Target, a DUF1971 domain-containing protein from Pseudomonadota: MSIPDHLPPGVEAYARSPEFSSDKLPAKLQAGHATKAGTWGLLHVLEGAVLYSLEPPHVGERLVRVGETVVIESEVAHHVKFVEPGRMFVEFYRASKPKQ

Starting minibinder, 91 residues: SVEAEVKLPKNPKARKKALKMAEELKNQILNAKNKAIKSITVTETDDTLTIRAIPNPGGDDDDDDDDEDVADVIMFILEKLIDFIAEEEED

The binder's first strand pairs with the target's through backbone hydrogen bonds, binder Glu5 to target Arg16 and binder Lys7 to target Tyr14. Its second helix covers a hydrophobic patch that includes target Ala15, Pro18, Phe20 and Phe92. Around the rim, acidic binder residues meet target Lys24, Lys36 and Arg94. All structures and binding outcomes here are computed, not measured.

The first variant combines V2W, K7I, I74N and M75V. Binder Val2 and Ile74 rest on target Pro18, Lys7 on target Tyr14, and Met75 on target Phe20 and Phe92. The variant is predicted to bind worse and is dropped. Trp2 reaches target Lys24 and Ile7 keeps the backbone bond, but Asn74 only grazes target Pro18, and Val75 trades target Phe92 for Pro26. Thinner hydrophobic cover is a plausible cause, though no swap is isolated.

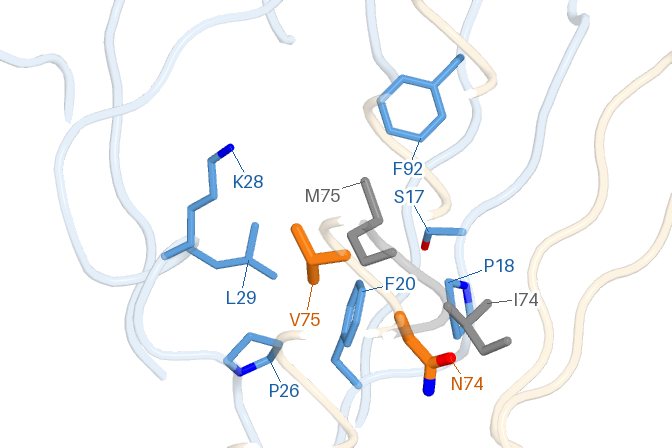
M75V and I74N near target Pro18, Phe20, Pro26 and Phe92, with old side chains gray, new ones orange and target residues blue. In every panel, a dashed line is a polar contact in that particular model; the text goes by what most predictions agree on, which may be fewer bonds.

The starting binder is next changed by E3S, at a glutamate that forms a salt bridge with target Arg16. Predicted binding improves, and this becomes the current lead. Ser3 only brushes target Arg16, Ser17 and Pro18, so its contacts do not explain the gain. Binder Glu5 also pairs with that arginine, which may make a second acid unnecessary.

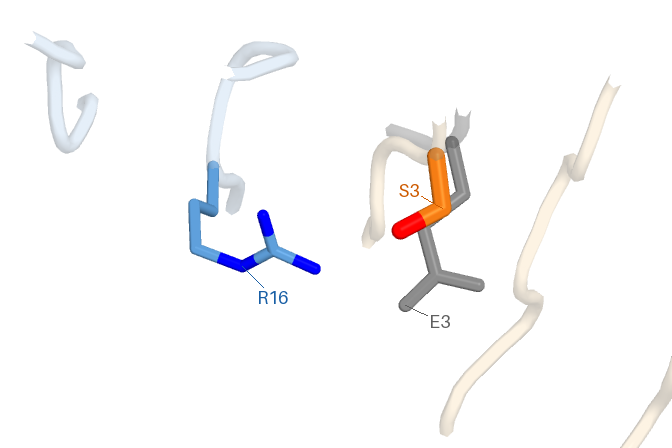
E3S beside target Arg16.

V6I, A14T, D64A and I82M come together. In the current lead, Val6 touches target Ala15, Ile82 touches target Tyr14 and Ala15, and Asp64 has a backbone hydrogen bond to target Lys24. Binder Ala14 has no lasting contact. The modelled effect on affinity is beneficial, and all four are kept. Ile6 adds target Tyr14 and Met82 adds target Phe92, while binder Thr14 and Ala64 lack steady partners. Fuller hydrophobic packing probably helps, but the credit cannot be divided.

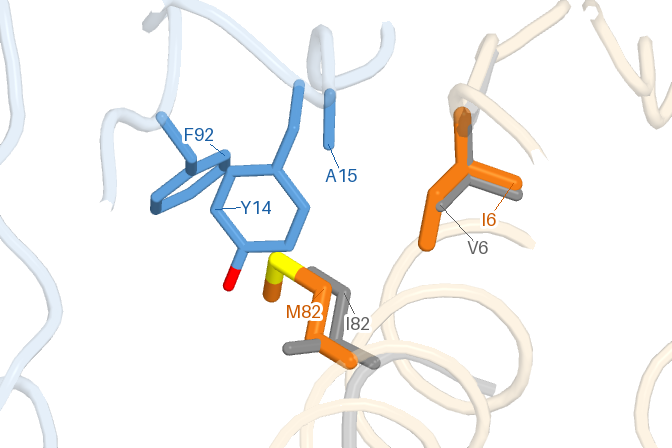
I82M and V6I with target Tyr14, Ala15 and Phe92.

I6A shortens the side chain lying on target Tyr14 and Ala15. With it applied, predicted binding is reduced, so Ile6 stays. Alanine hardly reaches either partner, which suggests that this strand position needs nonpolar bulk.

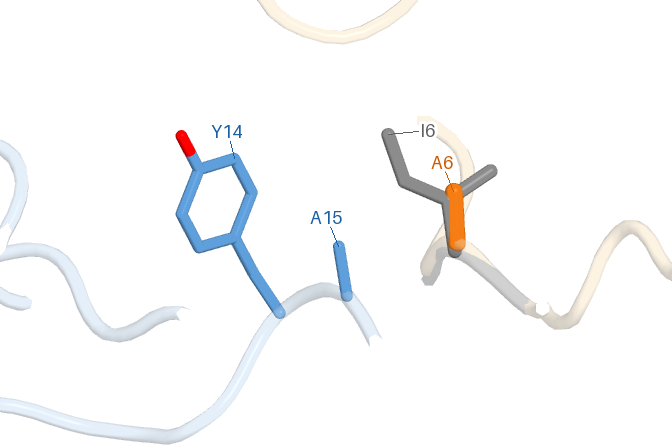
I6A beside target Tyr14 and Ala15.

D65S, D66E and L78D alter the binder's acidic loop and second helix. Asp65 pairs with target Lys24, Asp66 skims it, and Leu78 sits against target Ser17 and Phe92. The set is expected to weaken binding greatly and is discarded. No reliable bound arrangement emerges, so new contacts cannot be read. Burying a carboxylate against a phenyl ring is the likeliest cost.

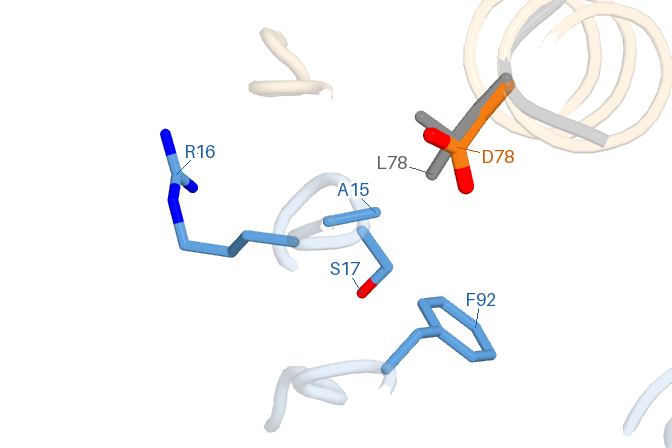
L78D overlaid on the current lead's pose, near target Ser17 and Phe92.

E89D shortens the acid paired with target Arg94. This variant is predicted to bind about as before and is not kept. Asp89 bridges both target Arg94 and Lys97. The extra ion pair may be worth little because water competes for charges at the rim.

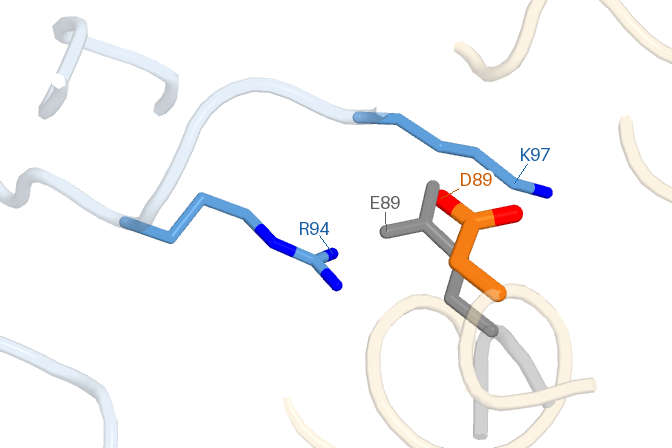
E89D with target Arg94 and Lys97.

The binder is changed by E5A, D66E, D72E and E89I. Glu5 and Glu89 form salt bridges with target Arg16 and Arg94 respectively, Asp66 grazes target Lys24, and Asp72 leans on target Pro26. No net effect is predicted, and the current lead stands. Both bridges go, but Ala5 keeps the backbone bond, Ile89 lies against target Arg94, and the lengthened acids keep their contacts. Neither bridge appears essential.

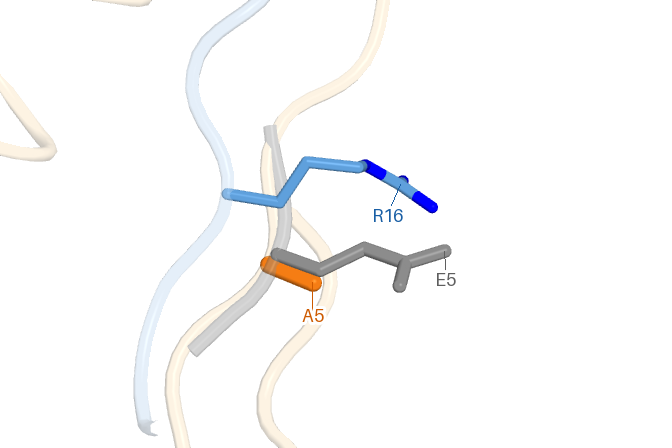
E5A beside target Arg16.

E68M replaces a loop glutamate that rests against target Lys24. No effect on affinity is expected, and the swap is set aside. Met68 has no stable contact, so the old one seems to contribute little.

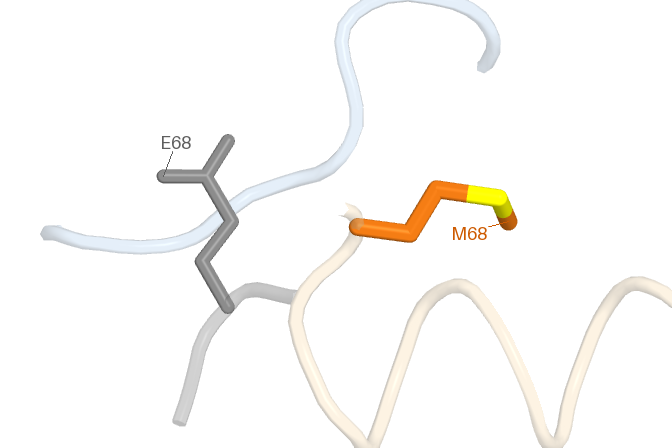
E68M, with the old binder overlaid on the new pose and no target residue near enough to draw.

S3T, N11S and D72E follow. Ser3 brushes target Arg16 through Pro18, Asn11 has no regular partner, and Asp72 touches target Pro26. With these applied, computed binding is maintained, and the current lead is unchanged. Each new residue behaves like the old, as suits conservative swaps, although binder Ala4 loses target Ser17.

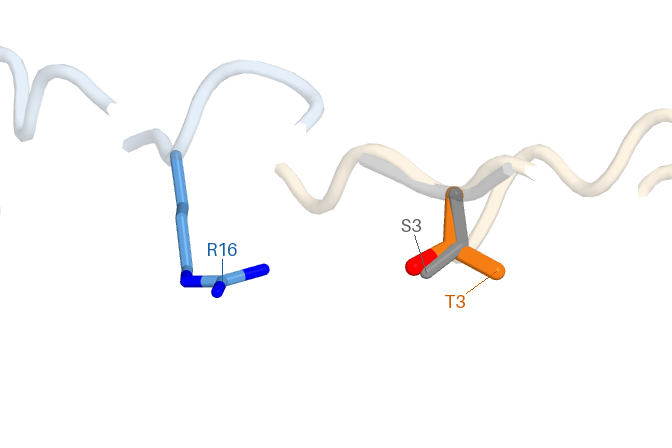
S3T beside target Arg16.

Another variant carries S3D, E5V, I6Y and M75S. Ser3 lightly touches target Arg16, Glu5 pairs with it, Ile6 covers target Tyr14 and Ala15, and Met75 spans target Ser17, Pro18, Phe20 and Phe92. The combination is expected to weaken binding and is dropped. Asp3 takes over the salt bridge and Val5 keeps the backbone bond, but Tyr6 loses target Ala15, and Ser75 scarcely reaches target Pro18 and Phe20. Lost hydrophobic packing is the probable cause.

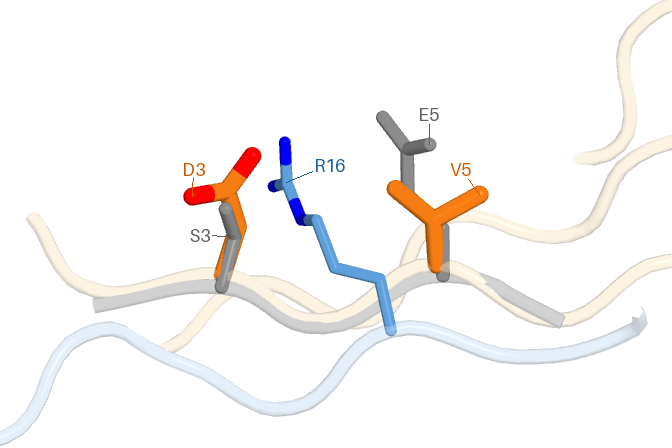
E5V and S3D around target Arg16.

D67E lengthens a loop acid lying against target Lys24. The variant is modelled to bind no differently and is not adopted. Glu67 holds no steady contact, again suggesting that individual loop contacts are dispensable.

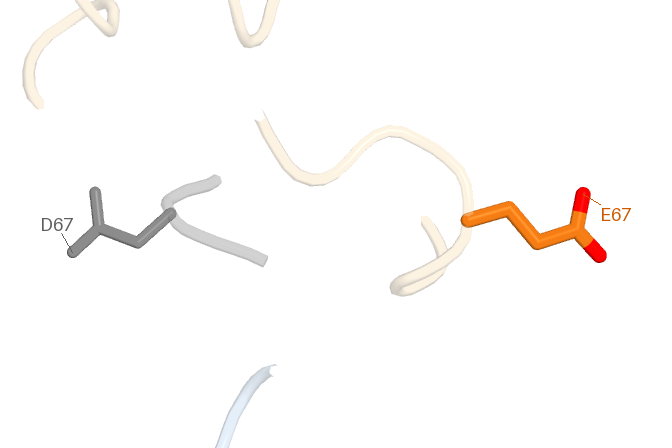
D67E, with the old binder overlaid on the new pose and no target residue within drawing range.

The binder is changed by E5D, D65S and E89M, at acids bridging to target Arg16, Lys24 and Arg94 respectively. The prediction is no net effect, so the current lead stays. Asp5 retains its backbone bond and salt bridge, Ser65 lets go, and Met89 merely skims target Arg94 and Lys97. The two lost ion pairs apparently carry little weight.

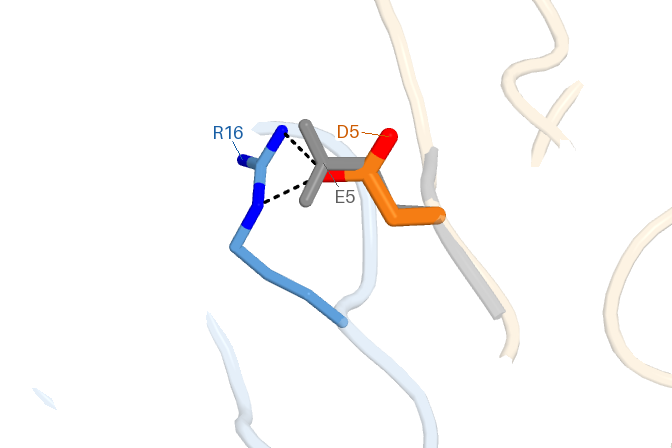
E5D beside target Arg16.

L78R alone replaces the leucine seated on target Ser17 and Phe92. The predicted effect on affinity is severely detrimental, and Leu78 stays. The binder can no longer be placed with confidence. Variants with either charge here fare badly, consistent with a buried position that needs a nonpolar side chain.

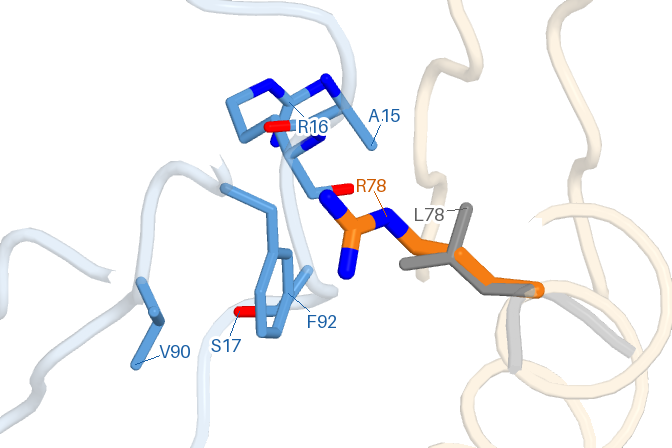
L78R overlaid on the current lead's pose, near target Ser17, Val90 and Phe92.

A4Y, I6R, E68T and I74W arrive together. Ala4 touches target Ser17, Ile6 target Tyr14 and Ala15, Glu68 target Lys24, and Ile74 target Pro18. With these applied, predicted binding is sharply reduced, and the variant is discarded. There is no trustworthy complex to inspect. Two large aromatics may crowd the interface, and Arg6 would bring charge onto a nonpolar surface.

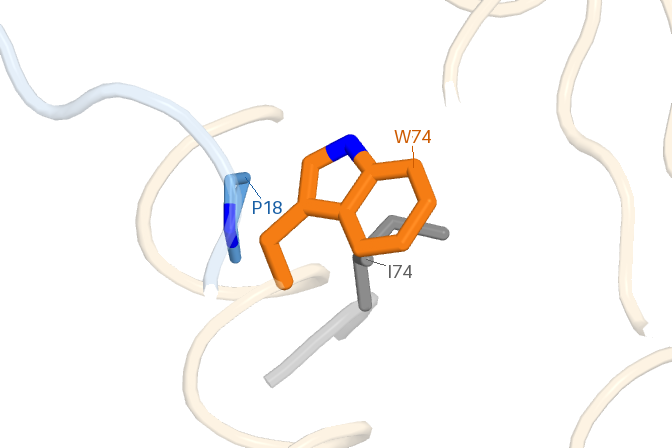
I74W beside target Pro18.

D65N, I74V and E89Q alter, in order, a salt bridge to target Lys24, packing against target Pro18 and a salt bridge to target Arg94. They are expected to leave binding as is and are not kept. Both amides give up the bridges, while Val74 still meets the proline. A smaller branched hydrophobe seems sufficient there.

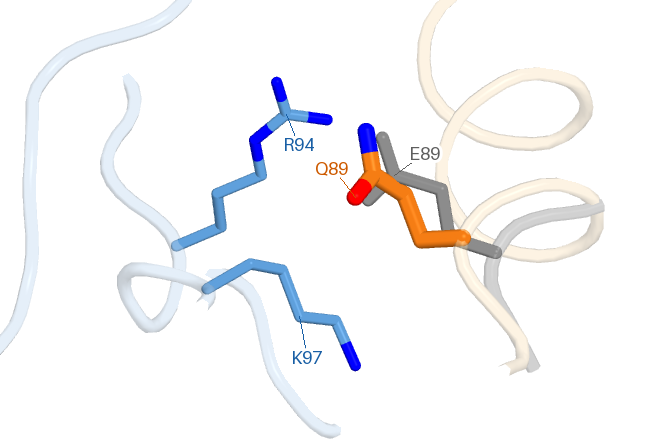
E89Q with target Arg94 and Lys97.

Next are D65S, E68D and D83E. Asp65 pairs with target Lys24, Glu68 lies against it, and Asp83 bridges to target Lys36. The variant is predicted to bind much the same, and the current lead holds. Ser65 disengages, but binder Asp67 picks up the bridge, and Asp68 and Glu83 preserve the old contacts. Neighbouring loop acids can apparently stand in for one another.

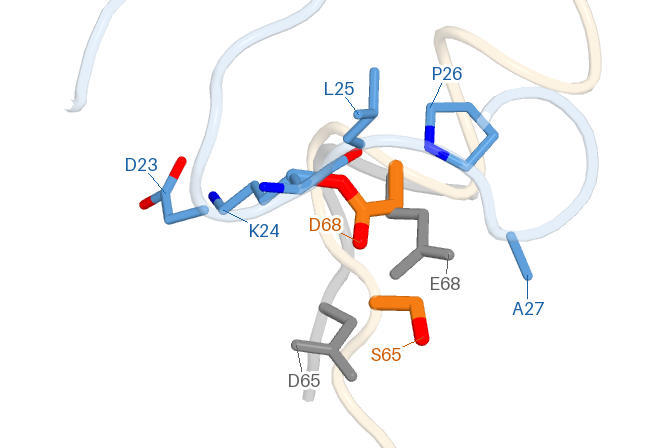
E68D and D65S near target Asp23 through Ala27, including Lys24.

The binder is changed by T45K, E68M and D72E. Thr45, on its second strand, has no steady contact, Glu68 touches target Lys24, and Asp72 touches target Pro26. Binding is predicted to be enhanced, and this becomes the current lead. Glu72 stays on the proline, Lys45 and Met68 lack stable partners, and binder Asp69 now meets target Lys24. These contacts do not clearly explain the gain. E68M alone and D72E in other company are neutral, so T45K or the combination may be responsible.

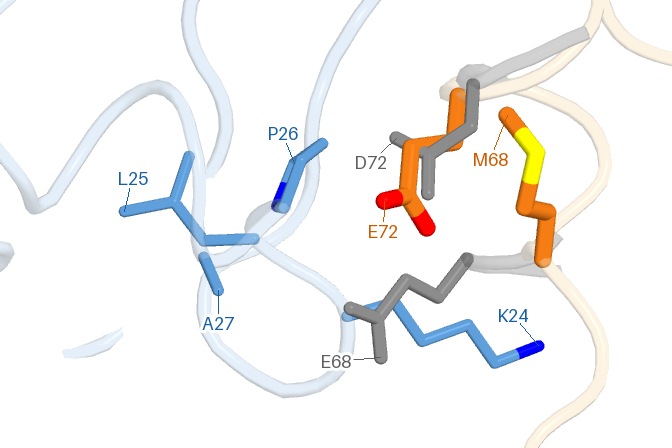
D72E and E68M near target Lys24 and Pro26.

I6V, E72D and M82I restore starting residues, alongside A71L. Ile6 and Met82 share target Tyr14 and Ala15, and Met82 also reaches target Phe92. Ala71 touches target Pro18 and Phe20, and Glu72 target Pro26. The set is expected to weaken binding and is dropped. Leu71 adds target Lys24 and Pro26, but Val6 and Asp72 barely reach their partners, Ile82 loses target Ala15, and binder Glu5 loses its salt bridge. Looser packing at several positions may outweigh the new contacts.

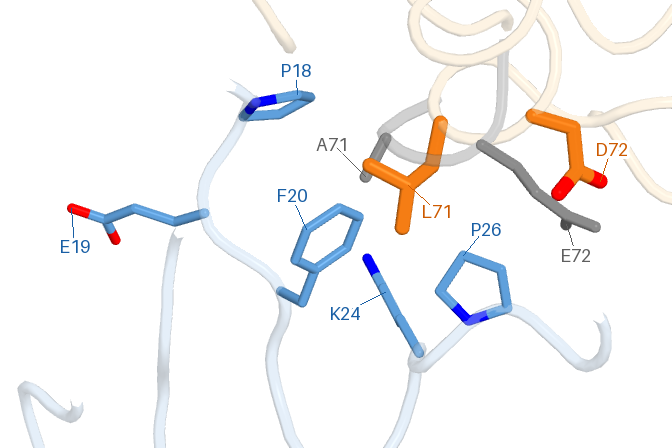
A71L and E72D near target Pro18, Phe20, Lys24 and Pro26.

I6E, A71K, M75R and I85A are combined. Ile6 lies on target Tyr14 and Ala15, Ala71 and Met75 share target Pro18 and Phe20, Met75 also meets target Ser17 and Phe92, and Ile85 grazes target Arg94. With these applied, computed binding is greatly reduced, and the variant is rejected. No dependable complex is predicted, probably because three charges now face the hydrophobic patch.

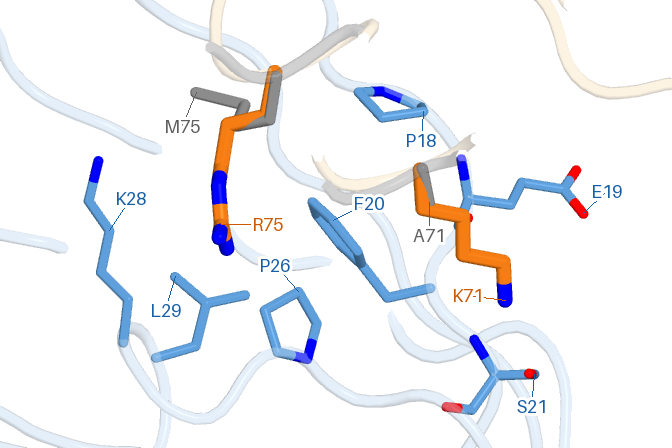
M75R and A71K overlaid on the current lead's pose, near target Pro18, Phe20 and Pro26.

The best design carries E3S, V6I, A14T, T45K, D64A, E68M, D72E and I82M. Its interface is modelled with confidence, and it is predicted to bind far better than the start.

Final sequence: SVSAEIKLPKNPKTRKKALKMAEELKNQILNAKNKAIKSITVTEKDDTLTIRAIPNPGGDDDDADDDMDVAEVIMFILEKLMDFIAEEEED

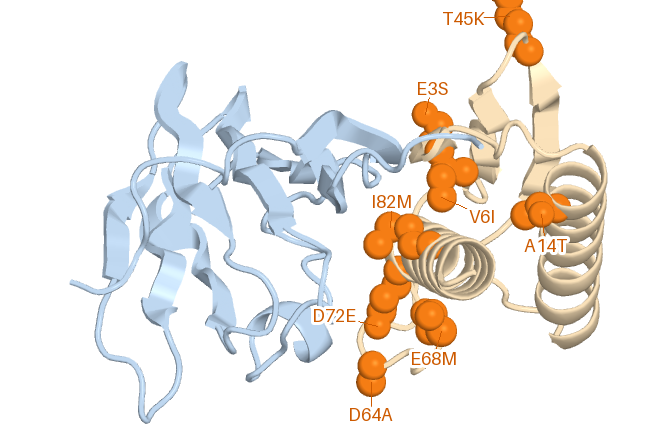
The final complex, with the target pale blue, the binder pale orange and side chains that differ from the start as orange spheres.

The predictions favor a binder that pairs its backbone at positions 5 and 7 with target Arg16 and Tyr14, then covers the adjacent patch with nonpolar side chains. Single swaps support Ile6 on target Tyr14 and Ala15, and Leu78 on target Ser17 and Phe92. Combined swaps suggest methionine at 75 and 82 to reach the target's aromatic rings, isoleucine or valine at 74, and small residues at 4 and 71. Serine is preferred to glutamate at binder position 3. Acids suit the target's basic rim, but the salt bridges from binder positions 5, 65 and 89 appear replaceable. The predictions disfavor trimming positions 6 or 75 and, most strongly, placing charge on the hydrophobic face, with position 78 the clearest case.